The target is a tail assembly chaperone from Pseudomonadaceae, possibly a single domain of the full protein.

Target sequence: MARRKRGVIKASEPAAVEGADDLQVLHPNLAADLNGRQVMVREYGFVEGLQLQAELQPFLNGLYELAQAGTTPSLDEILVLIGRHTDIVMGAMAISADVTVDELKGLKSQIEGRTLLMKWWTANGPFFWRCVHDRILGERELAKRRGGQISTPSSSAPATETSNPSGE

The site is mostly helical, spanning the stretch from Ile111 to Glu141, with loops around Pro28, Glu43 and Gly70 to Ser74 alongside. The binder is a 64-residue minibinder with two helices.

Starting sequence: MEDKKYSKLIFKASKEFFKQMLKEEFEEFKKKNPSNDEAKEKFIKELAELLNYFIRRMKRLLKI

Here is the predicted structure of the unmutated complex.
């Protein structure tokens, strides 16, 4: 086996290659240190995201409540929310970083823990906010249009594609 | 219309939260490196790049 990995040059030449970084900007893999080894924090895949929306509901509900308050949530509020849902958040972080929950729970370095959390949020926070955003808009649109009622009577025909003038 | 309004509210909230997180990380870094201006400049540049990456990601996902 040839040693093709060259650890001799620590030049970090990735900084000099701009074209290759375009793919990482679209789908980032963020390196972080965890107990002496490097882990790669990634975005969830599409199916993983759907599963996590179900499993992370208590956390997403908390984000939803913060978004509804009409003010920018503070860092303390987000960290408290994460702390209230540590088990499910650690599970989500473990998936993103390809590590075990036990490794995360055993982490004693506040710096490593905060860095990993920050990188996990960088990669996946936009997805979580998108979930909250879609929920808010969907609920408000339904409440405005229907007044919270079903309209099955005379319109039981399946061809109601244009029947709801909707409005805003 | 309404989608864009709530997209912009979510975007602003998300950006301000992340900026607050990064600001606190920078303040801790400054406390540990009080006399090393080059290290502080390098660190804030790295935080700015994370913020810019986060912003581009949010804009893409919310279609702003």

Every structure and every statement about binding here is a computational prediction, not a measurement. The starting sequence, which cannot be placed reliably on the target, is the initial working design. Each candidate is made from the current working design and compared with it. Changes always refer to binder residues.

## Candidate 1

Q: What do Ser14Lys and Glu16Lys in the first helix do alongside Leu61Val in the second?

A: They are predicted to diminish binding. The set adds positive charge and shortens a hydrophobic side chain, but without a dependable pose the cause is unclear.

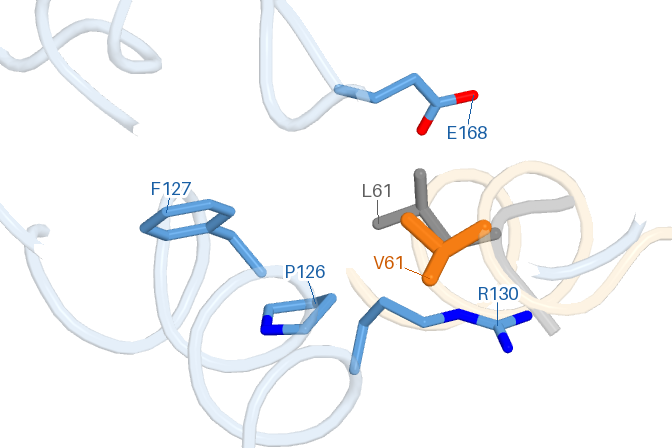
Leu61Val near target Pro126, Phe127 and Arg130, with the old side chain gray, the new one orange and target residues blue. Dashes in these pictures mark polar contacts in a single prediction; the discussion ignores those that don't recur across predictions.

## Candidate 2

Q: What if Glu24Val, Lys32Val and Arg57Ile trade charges for branched hydrophobic groups across both helices?

A: The trade is predicted to be neutral. Placement stays uncertain, and the working design stands.

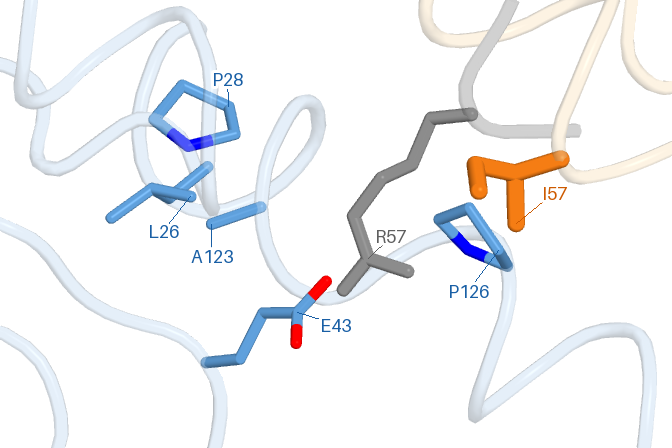
Arg57Ile near target Pro28, Glu43 and Pro126.

## Candidate 3

Q: Does Glu16Gln, removing a charge from the first helix, matter?

A: Predicted binding is essentially unchanged. Glutamine keeps glutamate's size and polarity, and neither version settles on the target.

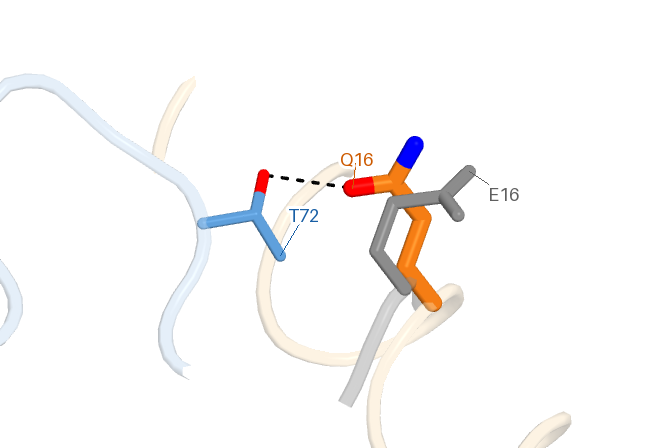
Glu16Gln beside target Thr72.

## Candidate 4

Q: How does Phe18Arg, in the middle of the first helix, fare?

A: It is predicted to be deleterious. Exchanging an aromatic ring for a charge may remove useful hydrophobic surface, though no trustworthy pose confirms this.

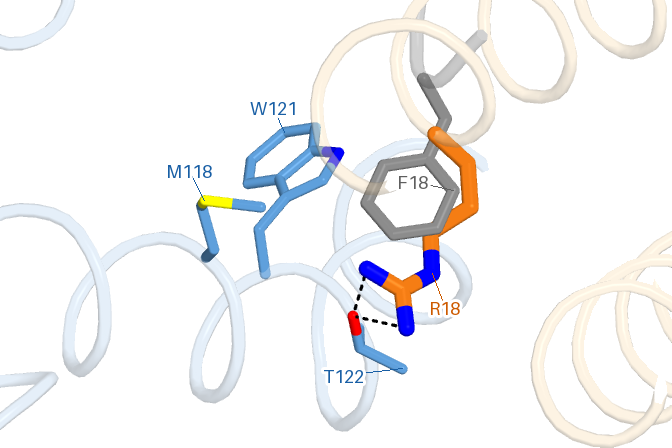
Phe18Arg near target Met118, Trp121 and Thr122.

## Candidate 5

Q: And Gln20Phe, which puts a ring on that helix?

A: This is predicted to diminish binding. A flexible, polar side chain becomes bulky and nonpolar, but the pose is too uncertain to explain the loss.

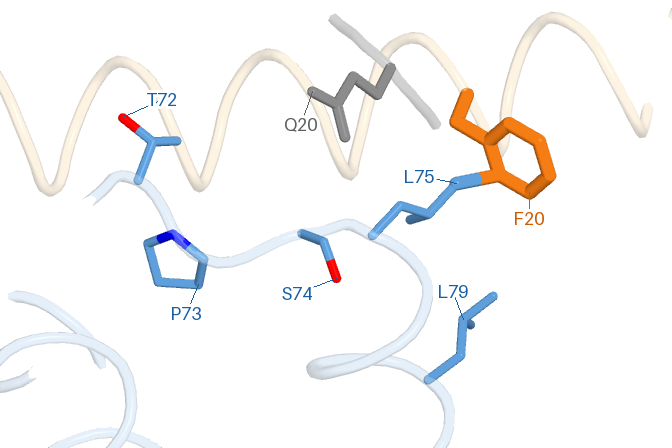
Gln20Phe near target Pro73, Ser74 and Leu75.

## Candidate 6

Q: What follows from Arg56Val in the second helix?

A: The predicted effect is neutral. Shedding this long, charged side chain leaves the binder's placement unresolved.

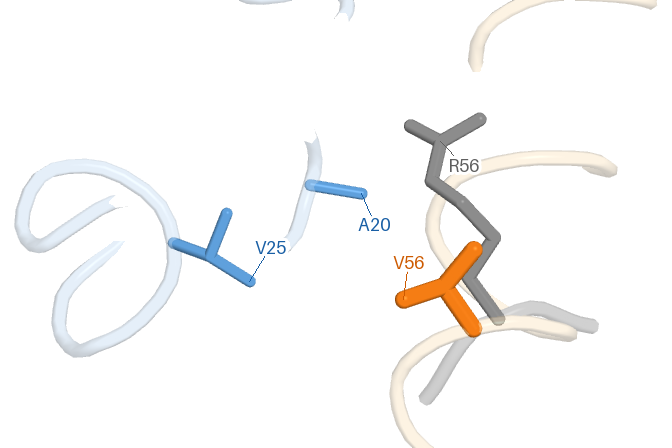
Arg56Val near target Ala20 and Val25.

## Candidate 7

Q: What about leucine at position 20, Gln20Leu?

A: It is predicted to leave binding about the same. A pose does emerge, with Leu20 against target Leu75, but this hydrophobic pairing brings no overall advantage and is not kept.

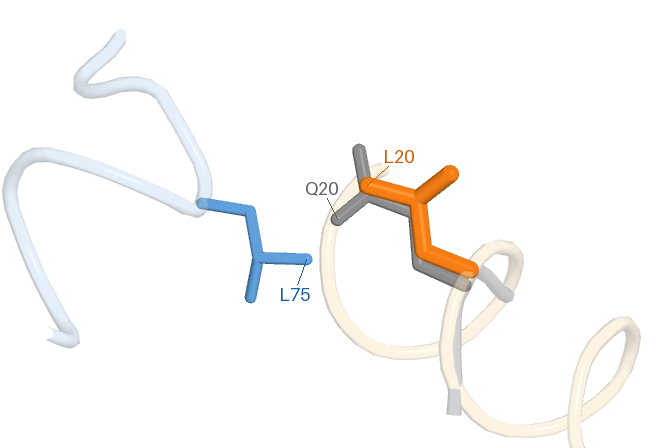
Gln20Leu beside target Leu75, with the old binder overlaid on the new pose.

## Candidate 8

Q: Does Glu2Ala, in the binder's opening loop, make a difference?

A: No appreciable difference is predicted. With or without this terminal acid, the binder has no reliable placement.

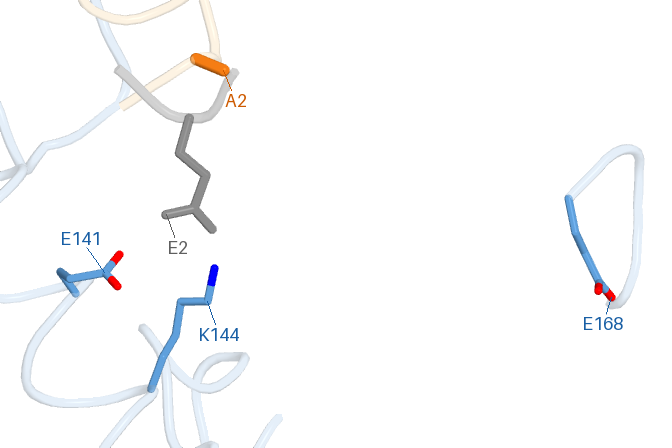
Glu2Ala near target Glu141 and Lys144.

## Candidate 9

Q: What happens with Tyr6Leu, early in the first helix?

A: It is predicted to boost binding greatly. The binder now takes a well-defined pose, with Leu6 nestled against target His133, Ile136, Leu137 and Arg140. Leucine plausibly fits this largely nonpolar helical surface better than tyrosine's long ring and hydroxyl. This becomes the working design.

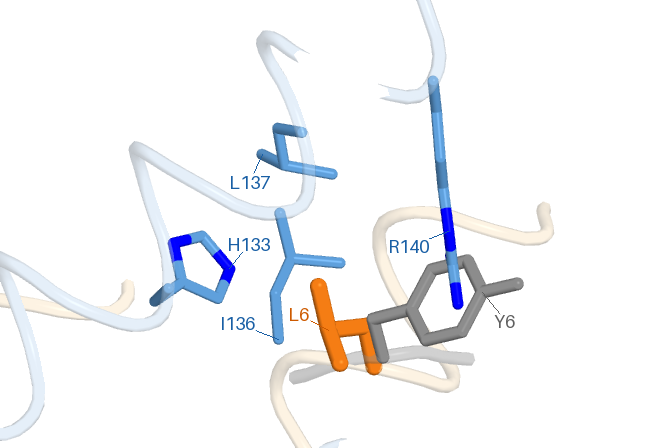
Tyr6Leu against target His133, Ile136, Leu137 and Arg140.

## Candidate 10

Q: How do Ser14Thr, Lys19Val and Lys32Ile, all in the first helix, fare together?

A: The set is predicted to be strongly deleterious. Thr14 keeps serine's contact with target Trp129 and adds a hydrogen bond to it. Position 19 has no lasting partner either way, and Ile32 only grazes target Ile111, where lysine rested. These small shifts hardly explain the loss, although all the new residues are beta-branched and could weaken the helix.

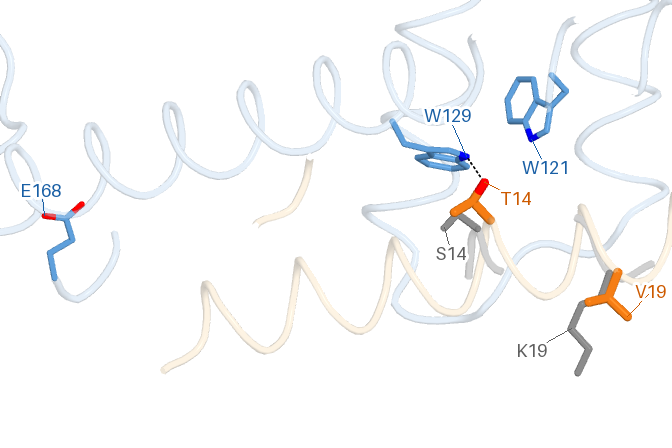
Ser14Thr and Lys19Val, with target Trp121 and Trp129.

## Candidate 11

Q: What of Leu9Phe and Ile10Lys in the first helix, with Phe54Met in the second?

A: Predicted binding falls sharply. Leu9 lay against target Gly70, Ile10 against Trp129 and His133, and Phe54 across Trp121, Thr122, Gly125 and Pro126. Now the pose dissolves. Crowding at 9, a charge on aromatic surface at 10, or the lost ring at 54 could each contribute.

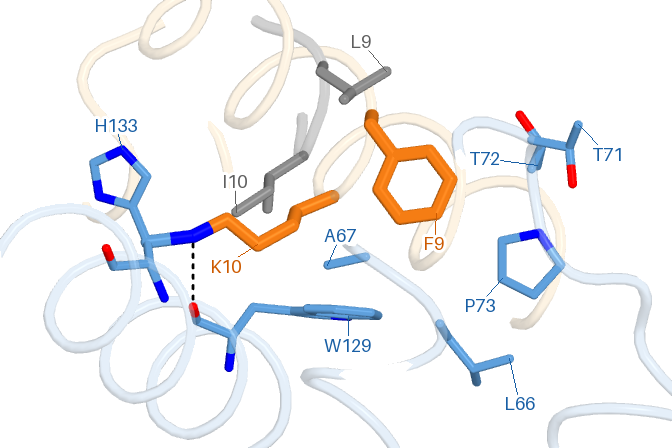
Leu9Phe and Ile10Lys near target Thr71, Trp129 and His133.

## Candidate 12

Q: What does Met21Val do in the first helix?

A: It is predicted to diminish binding greatly. Methionine reached target Met118 and Trp121, whereas valine meets only Leu75, and binder Leu50 also loses Met118. Elsewhere, binder Ser14 gains a hydrogen bond to target Trp129 and binder Tyr53 meets Thr122, without compensating. The position seems to need a long, flexible hydrophobic side chain.

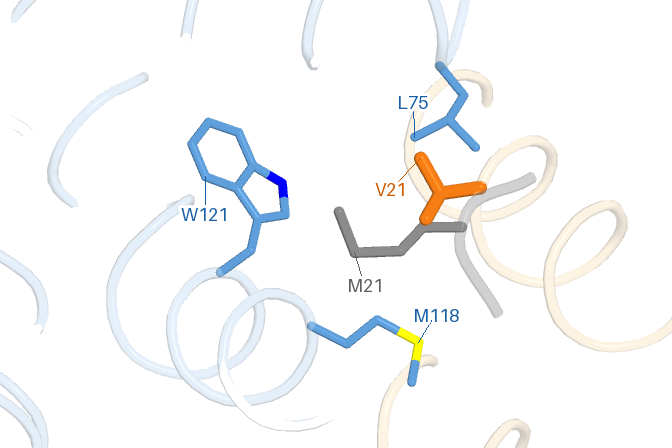
Met21Val among target Leu75, Met118 and Trp121.

## Candidate 13

Q: How about Ile10Leu, Phe17Tyr and Leu22Ala along the same helix?

A: Together they are predicted to be highly deleterious. Ile10 contacted target Trp129 and His133, Phe17 sat among Leu75, Ile78 and Trp121, and Leu22 covered Met118. No reliable pose survives. Altered branching, a hydroxyl in nonpolar surroundings and a shortened side chain are all possible causes, and cannot be separated.

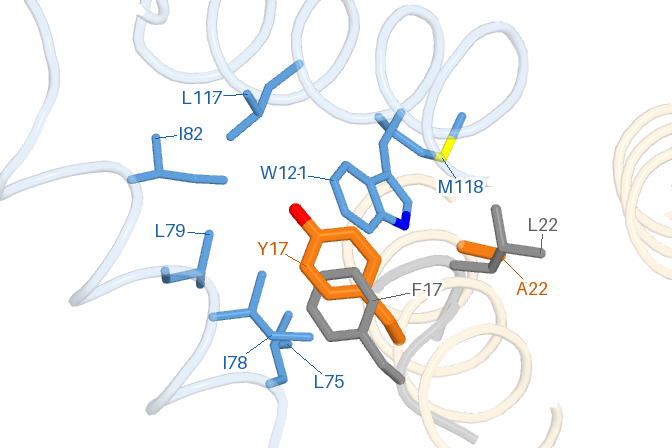
Phe17Tyr and Leu22Ala near target Leu75, Ile78, Met118 and Trp121.

## Candidate 14

Q: What comes of Glu16Leu and Lys32Phe in the first helix, plus Leu47Met in the second?

A: A large loss of binding is predicted. Glu16 had touched target Thr72, Lys32 Ile111, and Leu47 Met118, but the binder can no longer be placed with confidence. The added hydrophobic groups may suit the interface's edges poorly, though no single change can be blamed.

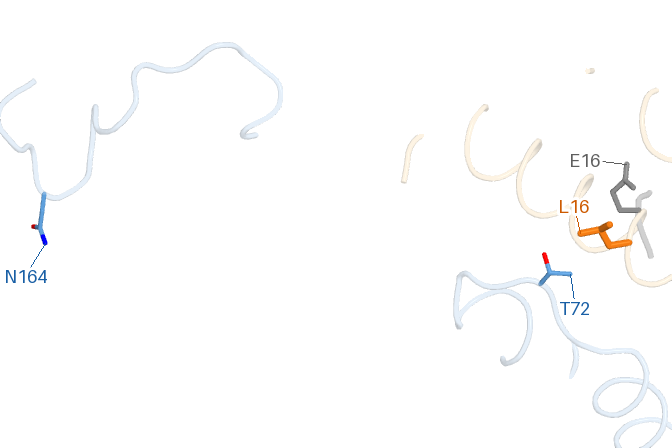
Glu16Leu near target Thr72.

## Candidate 15

Q: What does Lys19Tyr do on its own?

A: It is predicted to be deleterious. Neither side chain holds a steady contact with the target, so contacts offer no explanation. Lysine may simply suit this stretch of helix better than tyrosine or the valine tried earlier.

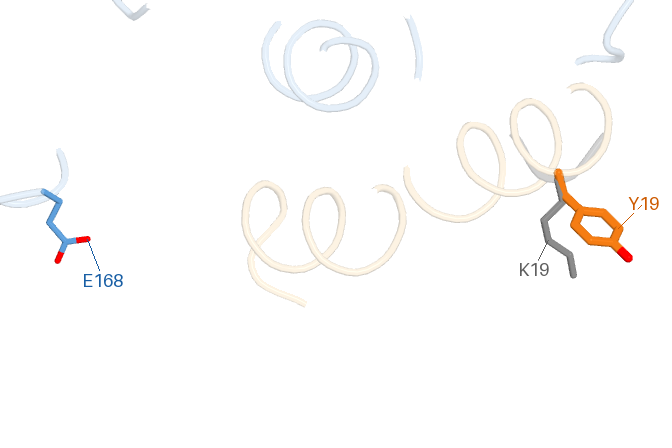
Lys19Tyr, with target Glu168.

## Candidate 16

Q: What if the ring at 17 gives way to leucine, Phe17Leu?

A: This is predicted to be strongly beneficial. Leu17 retains target Leu75 and Ile78 and exchanges Trp121 for Pro73. Binder Glu46 gains a hydrogen bond to target Asn29, and binder Tyr53 meets Thr122, while binder Glu25 loses its salt bridge to target Arg114 and binder Leu47 leaves Met118. The smaller side chain may let both helices seat better, consistent with the loss when the set containing tyrosine was tried. The change joins the working design.

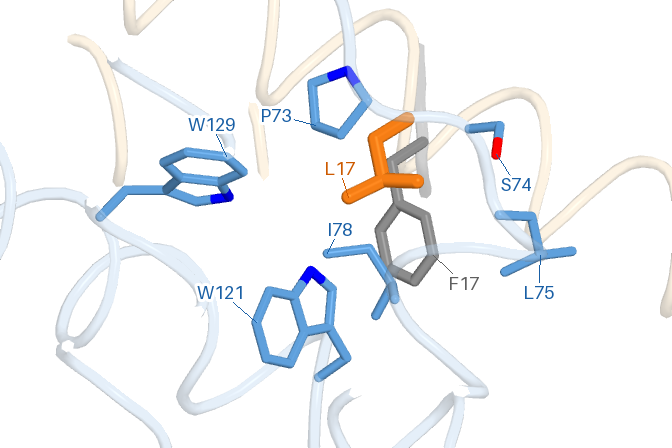
Phe17Leu among target Pro73, Leu75, Ile78 and Trp121.

## Candidate 17

Q: What do Ala13Gln and Glu24Asp in the first helix do with Glu49Arg in the second?

A: They are predicted to boost binding. Ala13 only brushed target Thr72 and Pro73, whereas Gln13 lies against Pro73 and hydrogen-bonds to the backbone of Ala67 and Thr71. Asp24 keeps target Leu75 and adds a salt bridge to Arg114. Position 49 stays marginal, grazing target Pro28 instead of Gln24.

Binder Gln20 and Glu25 also gain hydrogen bonds to the backbone of target Pro73 and Thr115, respectively, although Leu17 loses target Leu75, Met21 loses Met118, and Glu46 sits less closely against Asn29. Better polar pairing probably helps, but the credit belongs to the set, and all three changes enter the working design.

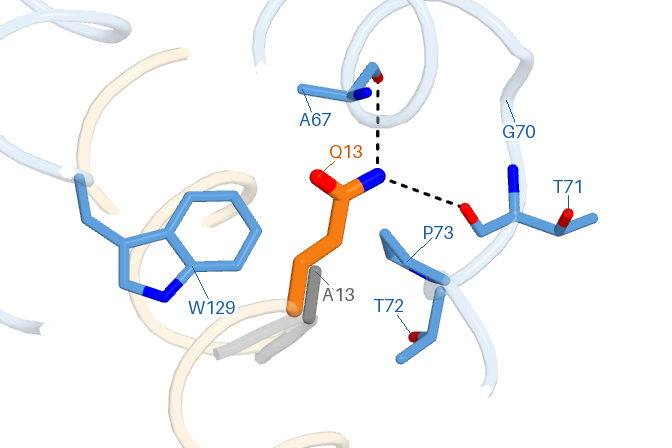
Ala13Gln beside target Ala67, Thr71 and Pro73.

## Candidate 18

Q: Does Ala48Met in the second helix alter anything?

A: It is predicted to be neutral and is not kept. Neither residue engages the target steadily. A close approach of like charges, binder Asp3 and target Glu141, disappears without evident benefit.

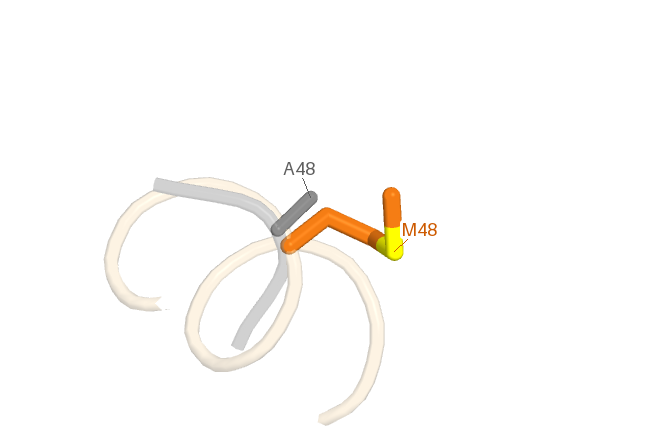
Ala48Met, with no target residue near enough to draw.

## Candidate 19

Q: What about Asp3Ser, Ser7Lys and Leu61Ala, near the two ends of the binder?

A: Predicted binding stays about level, so the working design stands. Ser3 removes the like-charge pairing with target Glu141 but only skims Leu137. Lys7 leans on target His133, where serine made a hydrogen bond. Ala61 keeps target Pro126 but loses Arg130. Binder Gln13 gains contact with target Ala67, while binder Lys63 approaches the similarly charged Arg130. Gains and losses may cancel.

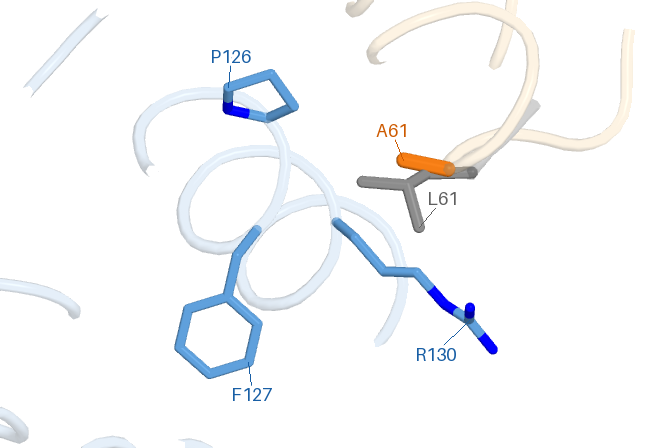
Leu61Ala near target Pro126, Phe127 and Arg130.

## What the target wants

The best design overall is candidate 17, carrying Tyr6Leu, Ala13Gln, Phe17Leu, Glu24Asp and Glu49Arg. It has a confidently modelled interface and is predicted to bind far better than the start.

Final sequence: MEDKKLSKLIFKQSKELFKQMLKDEFEEFKKKNPSNDEAKEKFIKELARLLNYFIRRMKRLLKI

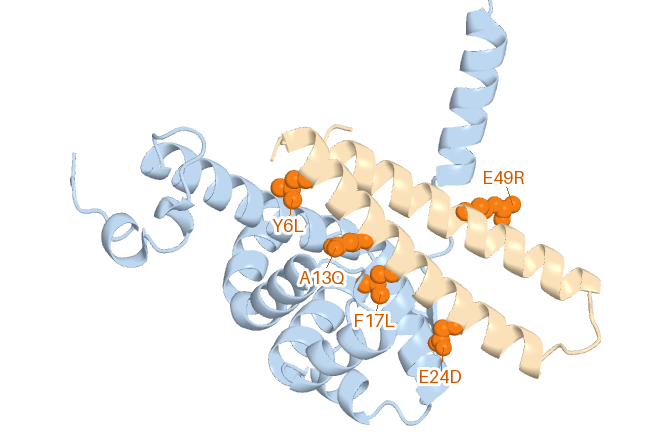
The final complex, with the target pale blue, the binder pale orange and side chains that differ from the start as orange spheres.

The predictions favor a well-fitted hydrophobic stripe on the binder's first helix. Single changes give the clearest evidence: leucine over an aromatic ring at 6, against target His133, Ile136 and Leu137; leucine again at 17, against Ile78; and a long methionine at 21, reaching Leu75 and Trp121. Binder Ile10, Phe18 and Leu22 complete the stripe over target Trp129, Trp121 and Met118. From the second helix, binder Leu50, Phe54 and Met58 cover the target surface from Met118 to Trp129.

Around this core, the models favor polar side chains with specific partners. Binder Gln13, Glu16 and Gln20 hydrogen-bond in and around the target's Gly70 to Ser74 loop, and Glu25 bonds to Thr115. Binder Asp24, Arg56 and Arg57 form salt bridges with target Arg114, Asp22 and Glu43, respectively, though their individual worth is unproven.

The predictions argue against a short side chain like valine at 21, arginine at 18, and aromatic rings at 6, 17, 19 or 20. Nor do they reward added hydrophobicity for its own sake: they favor nonpolar side chains sized to the target's hydrophobic surface, with polar ones around its rim.